Substitutions in an antibody Fv directed at a DUF3221 domain-containing protein

A loop tyrosine, flanked by a glutamate and an aspartate, marks the site considered here on a DUF3221 domain-containing protein from Flavobacteriaceae. All structures and changes in binding are computed, and none is confirmed by measurement.

Target sequence: MKAKLIIIAIAFLSLTSFTTTETLVVSGVYKGVVEYDYVFAVAEEGAKENMLFQYVSEEALESFDLESDDYVGSQFTVTYEKTTEMSEDEEGNEIEIQVLTITGLELND

Starting Fv: VH: EVQLVQSGAEVKKPGASVKVSCKASGYTSTSRYIHWVRQAPGQGLEWIGGIIPKNGKTIYRRKFQGRVTMTADTSTSTVYMELSSLRSEDTAVYYCARVRQRYLEYWGQGTLVTVSS VL: DVQVTQSPSSLSASVGDRVTITCRSSQSLLSILIAMGFSWYLHKPGKAPQLLIYEASKRASGVPDRFSGSGSGTDFTLTISSLQPEDFATYYCMQRGSDSITFGQGTKVEIK

Predicted starting complex, target first:
């Protein structure tokens, strides 16, 4: 019911929201684009997880054009911003939305 | 640089079909959407649908569901939009546009389709 | 479905004027997602549409700095700080959803 949360919340959630941004770094293998996202496989404690980034800065794309397939399979150090929007409905339930934006890319040897 | 080159103008009778092509060149992933947008005379821009060339996934605006078919040939870097059961209100300039990130950065030159009896 | 309401539908202006065009999205809860999927286009007769502003406020490559975008929540604005002769055109905002694209109705900017 994810569309329900977005659509119904427009009708019922207009009370408060706030936004925070933090800068993070992760190392991973570029898997390419999927529809509108950029995909990296990230190893975490022996497990491999896909991490989806919604945006890439123009500066990062000028360094490594992730819109091309040329870098699929390459390992990067990825610097990114996590933007979190927090709000509450009238019943006090927390609503959290996260957007990941790549701001820096370094190709690993 | 990415370029999108479309097929030439078409004149069709009501009830016919038209198939417009859009050839991409430059360094581009085939995993992004190519969208189709039209403008009828005196009207604004209207989204028709989109296709991901790599896997053939399509999304169509509900208004066009059942009349539009989008296909891709990745060996020629070309996508196609076919609109069937043409009516006079389908007279428009049809554009293909390719997504960069989440917005339409690259546009074809447009293809005029005229539907007249 | 997301609705995008653009105003005005047309305006008359002189070279050098400041021009402001607004769009409002029906989707108010996801303000950062709305802004990041929001863009502005210029369209002249006989030409392809041209991307002007992406992510609500960032100028596309080659776009003069007299064009600026701003907005938050559901309200978005395109400003032309000093209108030039080449700026007489129709302007469209666009919001991208996950499975849809919605254009505003357009604003025709005409010479006074």
């Amino acid at each position: 019911m994810k569309a329900k949360l977005i659509i119904i919340a427009i009708a019922f959630l207009s009370l408060t929201s706030f936004t925070t941004t933090e800068t993070l770094v992760v190392s991973g293998v570029y898997k390419g684009v999927v529809e509108y996202d950029y995909v990296f496989a990230v190893a975490e404690e022996g497990a491999k997880e896909n991490m989806l980034f919604q945006y890439v800065s123009e500066e990062a794309l000028e360094s490594f054009d992730l819109e091309s397939d040329d870098y699929v399979g390459s390992q990067f150090t990825v610097t990114y911003e996590k933007t979190t929007e927090m709000s509450e409905d009238e019943e006090g339930n927390e609503i959290e939305i996260q957007v990941l934006t790549i701001t820096g890319l370094e190709l690993n040897d | 640089e990415v370029q999108l080159v479309q097929s030439g103008a078409e004149v069709k009778k009501p009830g016919a079909s038209v198939k417009v092509s859009c050839k991409a060149s430059g360094y581009t992933s085939t995993s992004r959407y190519i969208h189709w947008v039209r403008q009828a005379p005196g009207q604004g821009l209207e989204w028709i649908g989109g296709i991901i060339p790599k896997n053939g996934k399509t999304i169509y605006r509900r208004k066009f569901q059942g009349r539009v078919t989008m296909t891709a040939d990745t060996s020629t870097s070309t996508v196609y939009m076919e609109l069937s059961s043409l009516r006079s209100e389908d007279t428009a300039v049809y554009y293909c546009a390719r997504v960069r990130q989440r917005y339409l950065e690259y546009w074809g030159q447009g293809t005029l389709v005229t539907v007249s009896s | 479905d997301v609705q995008v309401t653009q105003s005005p539908s047309s305006l008359s202006a002189s070279v050098g004027d400041r021009v402001t065009i607004t769009c409002r999205s029906s989707q108010s809860l996801l303000s950062i997602l709305i802004a990041m999927g929001f863009s502005w286009y210029l369209h002249k007769p006989g030409k392809a549409p041209q991307l002007l502003i992406y992510e609500a406020s960032k100028r596309a490559s080659g776009v003069p700095d007299r064009f600026s975008g701003s907005g938050s929540g559901t309200d978005f604005t395109l400003t032309i700080s000093s209108l030039q002769p080449e700026d007489f055109a129709t302007y469209y905002c666009m919001q991208r959803g996950s499975d849809s694209i919605t254009f505003g109705q357009g604003t025709k900017v005409e010479i006074k």

Binder residues are labelled heavy or light and numbered sequentially along each chain. In the starting model, heavy Arg32, Tyr33, His35, Val99 and Arg102 join light Arg96 around that tyrosine, target Tyr36. Each step modifies the baseline, the best design so far, and its substitutions are carried forward only if it ranks better.

1. Heavy Arg98Tyr is combined with light Gln27Arg and Ser31Asp. Heavy Arg98 forms a salt bridge with target Glu67, light Ser31 hydrogen-bonds to target Glu85, and light Gln27 has no consistent partner. The variant ranks far worse and cannot be placed reliably on the target. Removing a salt bridge and setting an aspartate beside a glutamate may both hurt, but their effects are not separated.

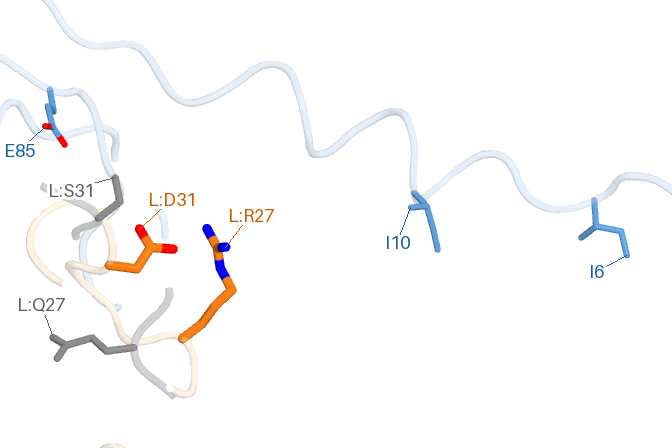
Light Ser31Asp and Gln27Arg with target Ile6, Ile10 and Glu85, showing old side chains in gray, new ones in orange and target residues in blue. Dashes in these pictures mark polar contacts in a single prediction; the text counts only contacts that most of the models share.

2. Light Arg96Leu replaces a CDR-L3 arginine that lies against target Tyr36. The result is a better predicted binder and becomes the baseline. Leucine keeps that contact, while heavy Tyr27 gains a hydrogen bond to target Ser68. A compact nonpolar group probably suits the aromatic ring better than a charge with no acidic target partner.

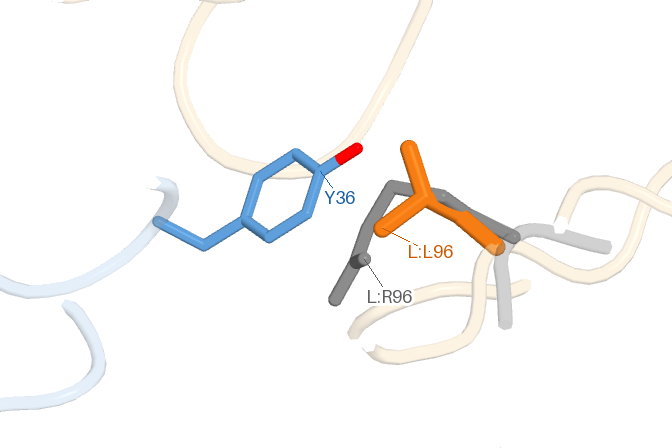
Light Arg96Leu beside target Tyr36.

3. Light Tyr54Arg changes a framework residue that only grazes target Tyr55 and Glu58. The ranking is essentially unchanged. Arginine hydrogen-bonds to the tyrosine and forms a salt bridge with the glutamate, but the cost of desolvating and ordering it may cancel the gain.

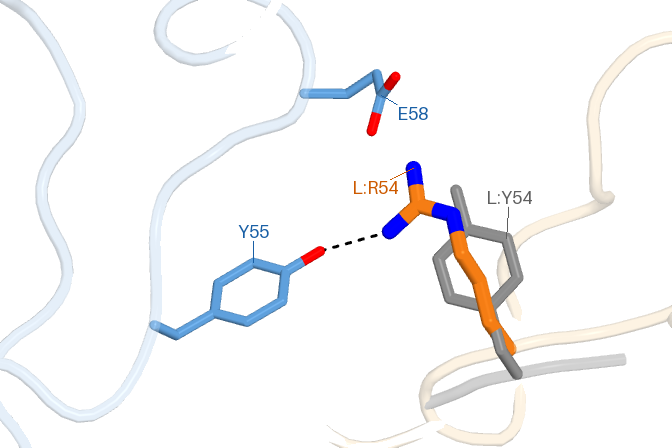
Light Tyr54Arg with target Tyr55 and Glu58.

4. Light Leu96Tyr exchanges the leucine resting on target Tyr36 for an aromatic residue. The calculation strongly disfavors it. The new side chain touches and hydrogen-bonds to target Tyr36, but heavy His35 loses its own bond to that residue, and heavy Tyr27 leaves target Ser68. The larger ring probably disturbs the fit around the target tyrosine.

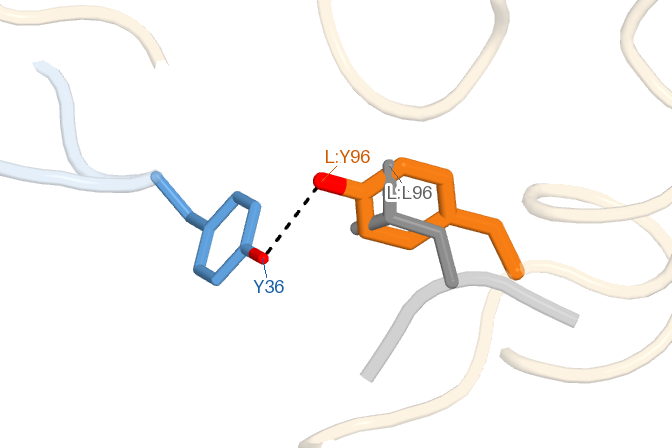
Light Leu96Tyr beside target Tyr36.

5. Heavy Arg32Asn accompanies light Leu30Ile and Ile32Thr. Heavy Arg32 touches target Val33, pairs with target Glu67, and hydrogen-bonds to target Tyr38 and the backbone of target Glu35 and Tyr36. Light Leu30 skims target Glu85 and Ile97, while light Ile32 contacts target Thr83 and Val99 and bonds through its backbone to target Glu85. The variant ranks about level with the baseline. The asparagine hydrogen-bonds to target Glu67, the new isoleucine remains peripheral, and the threonine keeps only the backbone bond. Heavy Gln101 gains a backbone bond to target Glu67. The arginine's polar network thus appears replaceable, although the changes may offset one another.

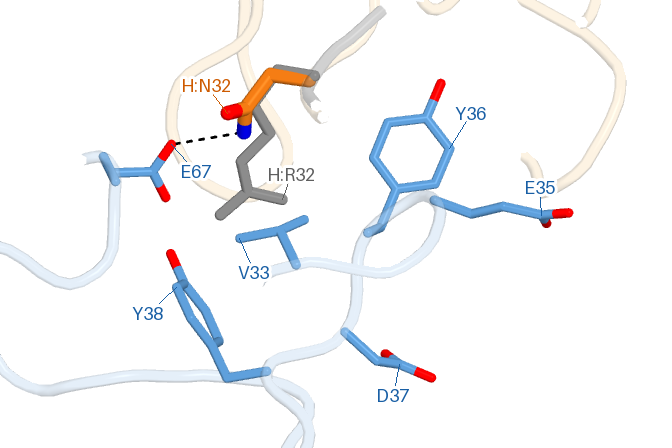
Heavy Arg32Asn with target Val33, Glu35, Tyr36, Tyr38 and Glu67.

6. Heavy Arg100Trp replaces a CDR-H3 arginine that forms a salt bridge with target Glu58 and leans on target Glu67. This substitution is predicted to destabilize the complex. Tryptophan retains only the latter contact, and heavy Tyr27 and Ser29 lose interactions with target Ser68 and Asp69. This acidic patch seems to prefer positive charge to aromatic bulk.

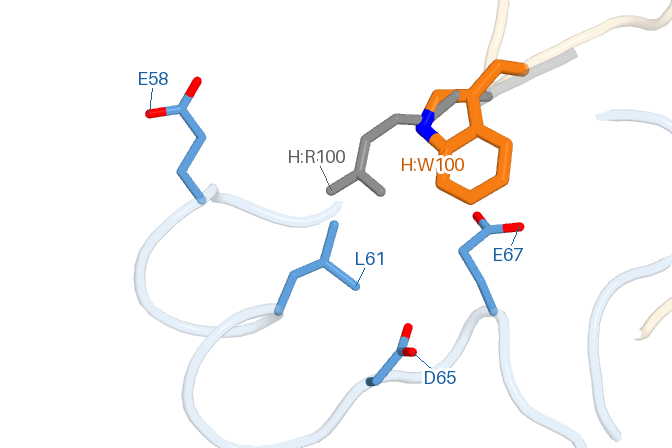
Heavy Arg100Trp with target Glu58, Leu61, Asp65 and Glu67.

7. Heavy Arg102Asp reverses the charge of a residue that lies on target Tyr36, pairs with target Asp37 and hydrogen-bonds to the backbone of target Gln54. The variant is a much poorer predicted binder. Its placement is too uncertain to assign contacts, but repulsion from target Asp37 is a plausible cause.

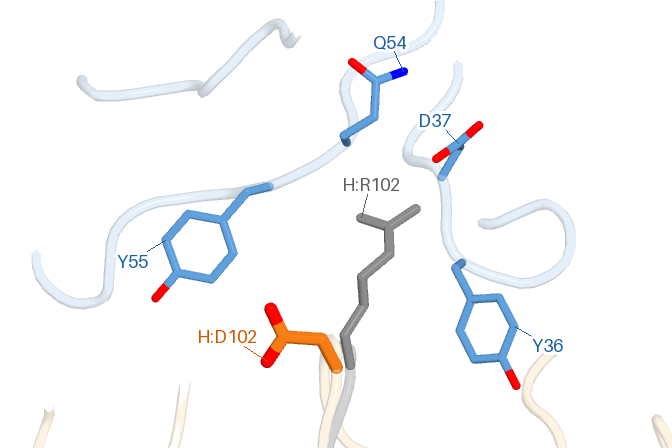
Heavy Arg102Asp, superimposed on the baseline pose, with target Tyr36, Asp37, Gln54 and Tyr55.

8. Heavy Ser31Arg is made with light Leu29Phe and Glu55Val. Beforehand, the serine touches target Val33, the leucine touches target Ile95, and the glutamate contacts and hydrogen-bonds to target Tyr55. The calculation favors the combination, which becomes the baseline. Heavy Arg31 lies along target Gly32 and Val33 and forms a salt bridge with target Asp69. Light Phe29 meets target Asp89 and Glu90, light Val55 stays against target Tyr55, and light Ile32 and Leu33 settle onto target Ile97. Added charge pairing and nonpolar contact may outweigh the hydrogen bonds lost, but no single substitution can be credited.

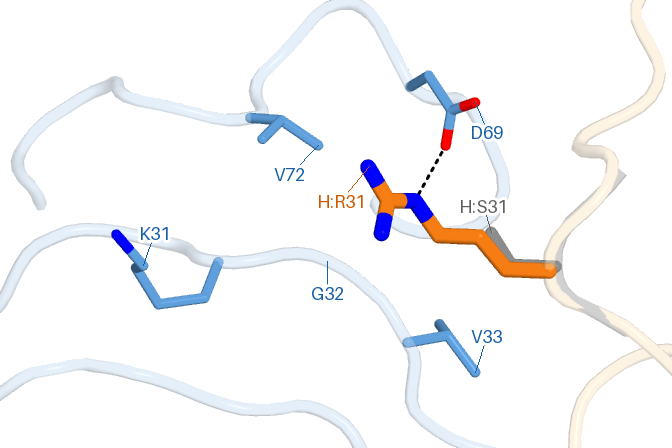
Heavy Ser31Arg with target Gly32, Val33, Asp69 and Val72.

9. Heavy Val99Tyr enlarges a side chain in contact with target Tyr36. The design ranks far worse. Tyrosine keeps the contact, and the mixed gains and losses elsewhere do not explain so large a drop. Crowding around the target ring is one possibility.

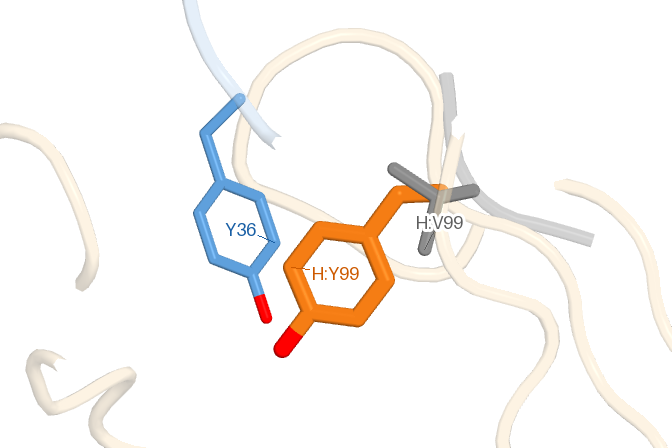
Heavy Val99Tyr beside target Tyr36.

10. Heavy Tyr33Phe removes the hydroxyl from a ring that sits against target Glu35 and Tyr36. Predicted binding is about the same, so the baseline stands. Phenylalanine preserves this packing, suggesting that the hydroxyl contributes little.

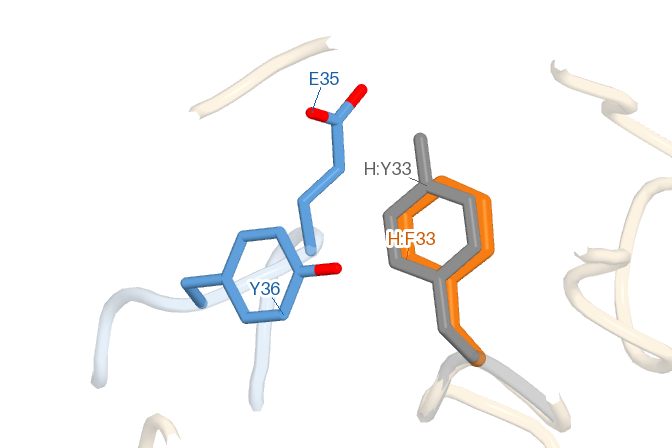
Heavy Tyr33Phe with target Glu35 and Tyr36.

11. Heavy Arg31Gly is combined with light Met36Leu and Leu96Arg. In the baseline, heavy Arg31 engages target Gly32, Val33 and Asp69, light Met36 touches target Gln54, and light Leu96 touches target Tyr36. The set is disfavored by the calculation. Glycine trades the side-chain contacts for a backbone bond with target Glu35, light Leu36 meets target Val99, and light Arg96 stays on target Tyr36. The lost salt bridge and the reversal of step 2 are both plausible contributors.

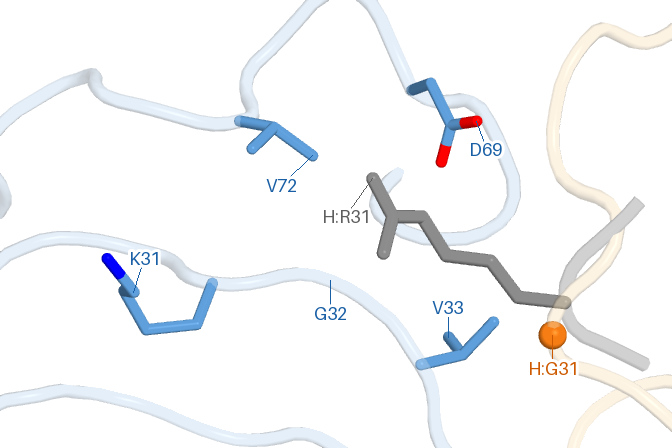
Heavy Arg31Gly with target Gly32, Val33, Asp69 and Val72.

12. Heavy Arg102His shortens the residue that spans target Tyr36, Asp37 and Gln54. A poorer predicted binder results. Histidine maintains the ring contact and the backbone hydrogen bond but lacks the salt bridge to target Asp37. Together with step 7, this suggests a need for a long, positively charged side chain.

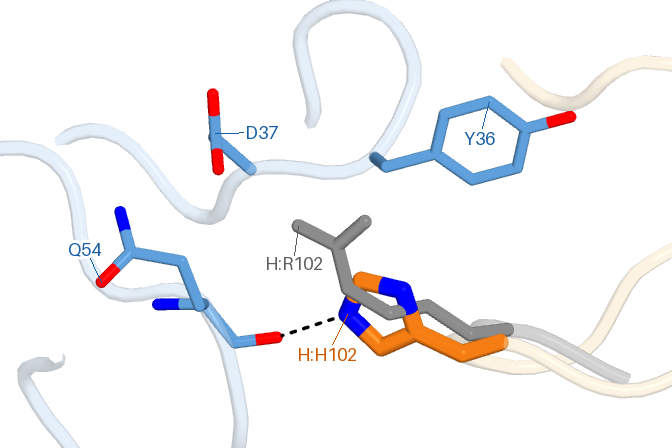
Heavy Arg102His with target Tyr36, Asp37 and Gln54.

13. Heavy Arg32Val replaces the arginine that touches target Val33, hydrogen-bonds to target Glu35 and Tyr38, and pairs with target Glu67. The substitution is predicted to stabilize the complex and enters the baseline. Valine rests against target Val33 and Glu67. Nearby, the backbones of heavy Thr28 and Thr30 gain hydrogen bonds to target Asp69, and heavy Ser29 switches from that residue to the backbone of target Glu67. A small nonpolar residue may let CDR-H1 seat more closely; the polar asparagine of step 5, in a different background, brings no comparable gain.

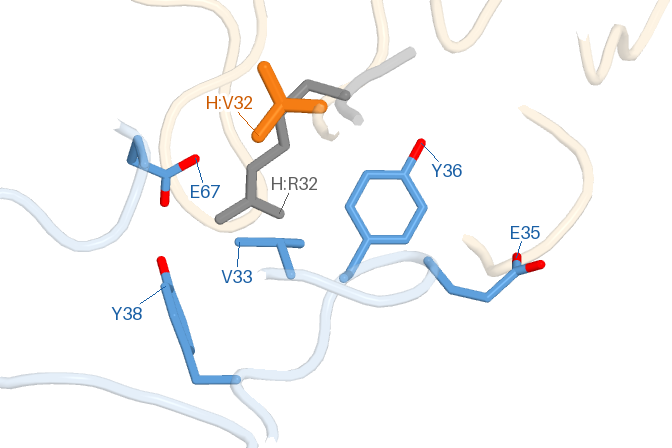
Heavy Arg32Val with target Val33, Glu35, Tyr36, Tyr38 and Glu67.

14. Light Met36Leu, now made alone, alters the side chain touching target Gln54. The calculation shows no clear preference, and methionine stays. Leucine only brushes target Gln54 and Val99, and heavy Tyr103 loses its hydrogen bond to target Glu58. This tolerance suggests that the other substitutions account for the decline in step 11.

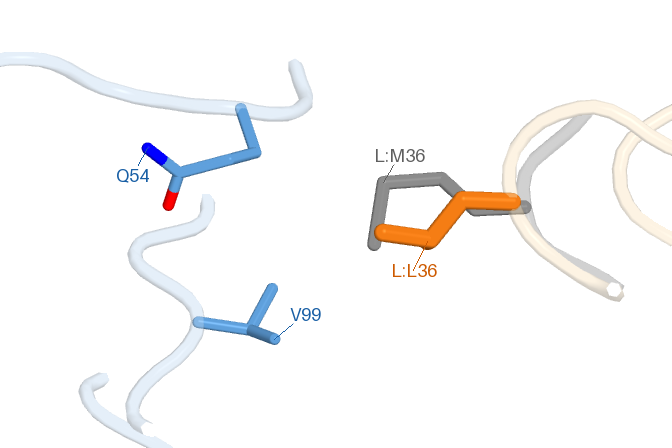
Light Met36Leu with target Gln54 and Val99.

15. Heavy Thr30Asn and Arg102Gly are joined by light Leu96Arg. Heavy Thr30 hydrogen-bonds to target Asp69, heavy Arg102 engages target Tyr36, Asp37 and Gln54, and light Leu96 adjoins target Tyr36. The combination is predicted to destabilize the complex greatly. The asparagine finds no lasting partner and the glycine scarcely reaches target Tyr36, which light Arg96 still contacts. Earlier steps make heavy 102 and light 96 likely contributors, though the share of each substitution is unknown.

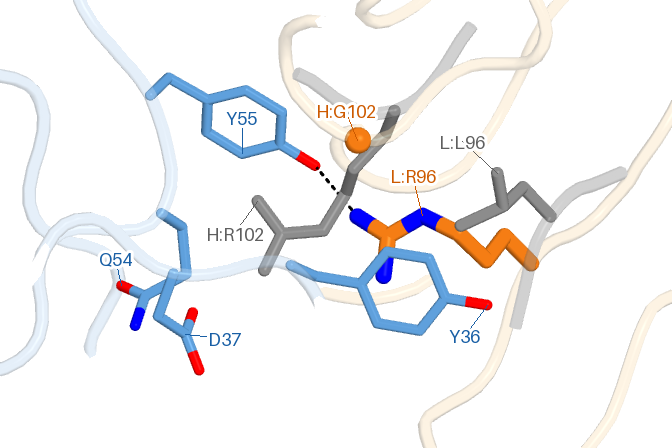
Heavy Arg102Gly and light Leu96Arg with target Tyr36, Asp37, Gln54 and Tyr55.

16. Heavy Gln101Tyr changes a residue that lies against target Tyr55 and Leu61, hydrogen-bonds to the backbone of target Val56, and bonds through its own backbone to target Glu67. The variant ranks much worse. Tyrosine keeps the packing and the bond to target Val56 but loses the bond to target Glu67, while heavy Thr30, Arg100 and Tyr103 also give up contacts. The bulky ring probably displaces its neighbors.

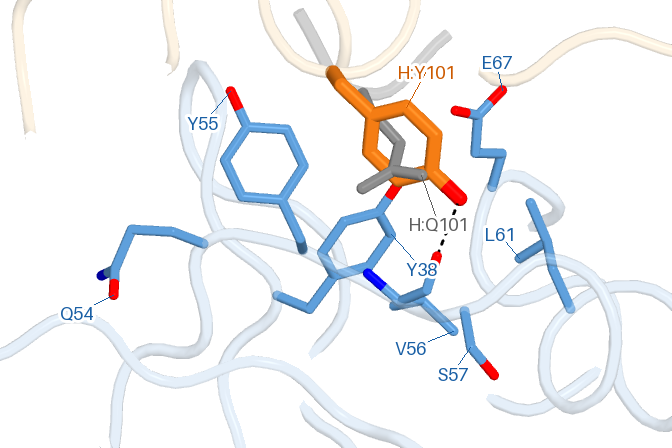
Heavy Gln101Tyr with target Tyr38, Tyr55, Val56, Leu61 and Glu67.

The best design is the baseline from step 13, carrying heavy Ser31Arg and Arg32Val with light Leu29Phe, Glu55Val and Arg96Leu. It is a far better predicted binder than the start, and its interface is modelled with confidence.

Final Fv: VH: EVQLVQSGAEVKKPGASVKVSCKASGYTSTRVYIHWVRQAPGQGLEWIGGIIPKNGKTIYRRKFQGRVTMTADTSTSTVYMELSSLRSEDTAVYYCARVRQRYLEYWGQGTLVTVSS VL: DVQVTQSPSSLSASVGDRVTITCRSSQSFLSILIAMGFSWYLHKPGKAPQLLIYVASKRASGVPDRFSGSGSGTDFTLTISSLQPEDFATYYCMQLGSDSITFGQGTKVEIK

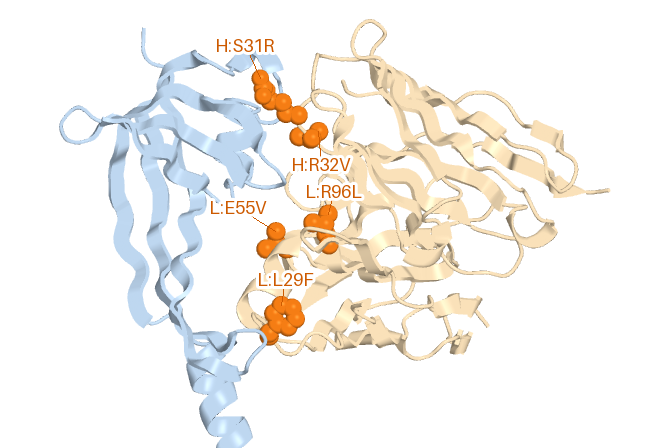
The final complex, with the target in pale blue, the binder in pale orange and side chains that differ from the start as orange spheres.

The predictions favor a close fit around target Tyr36, with compact nonpolar residues at light 96 and heavy 99, tyrosine or phenylalanine at heavy 33, and a hydrogen bond from heavy His35. In CDR-H3 they favor arginine at heavy 102 for target Asp37, arginine at heavy 100 for target Glu58 and Asp65, and glutamine between them. Positive charge is not preferred everywhere: valine ranks above arginine at heavy 32, with the adjoining loop bonding to target Glu67 and Asp69.

Heavy Arg31, light Phe29 and light Val55 are favored as a group, and in the final model that arginine rests on target Val72 without its earlier salt bridge. Aliphatic CDR-L1 residues cover target Ile97, while light 36 and 54 tolerate the alternatives tried. The calculations argue against tyrosine at light 96, heavy 99 or heavy 101, tryptophan at heavy 100, and removing or reversing the charge at heavy 102.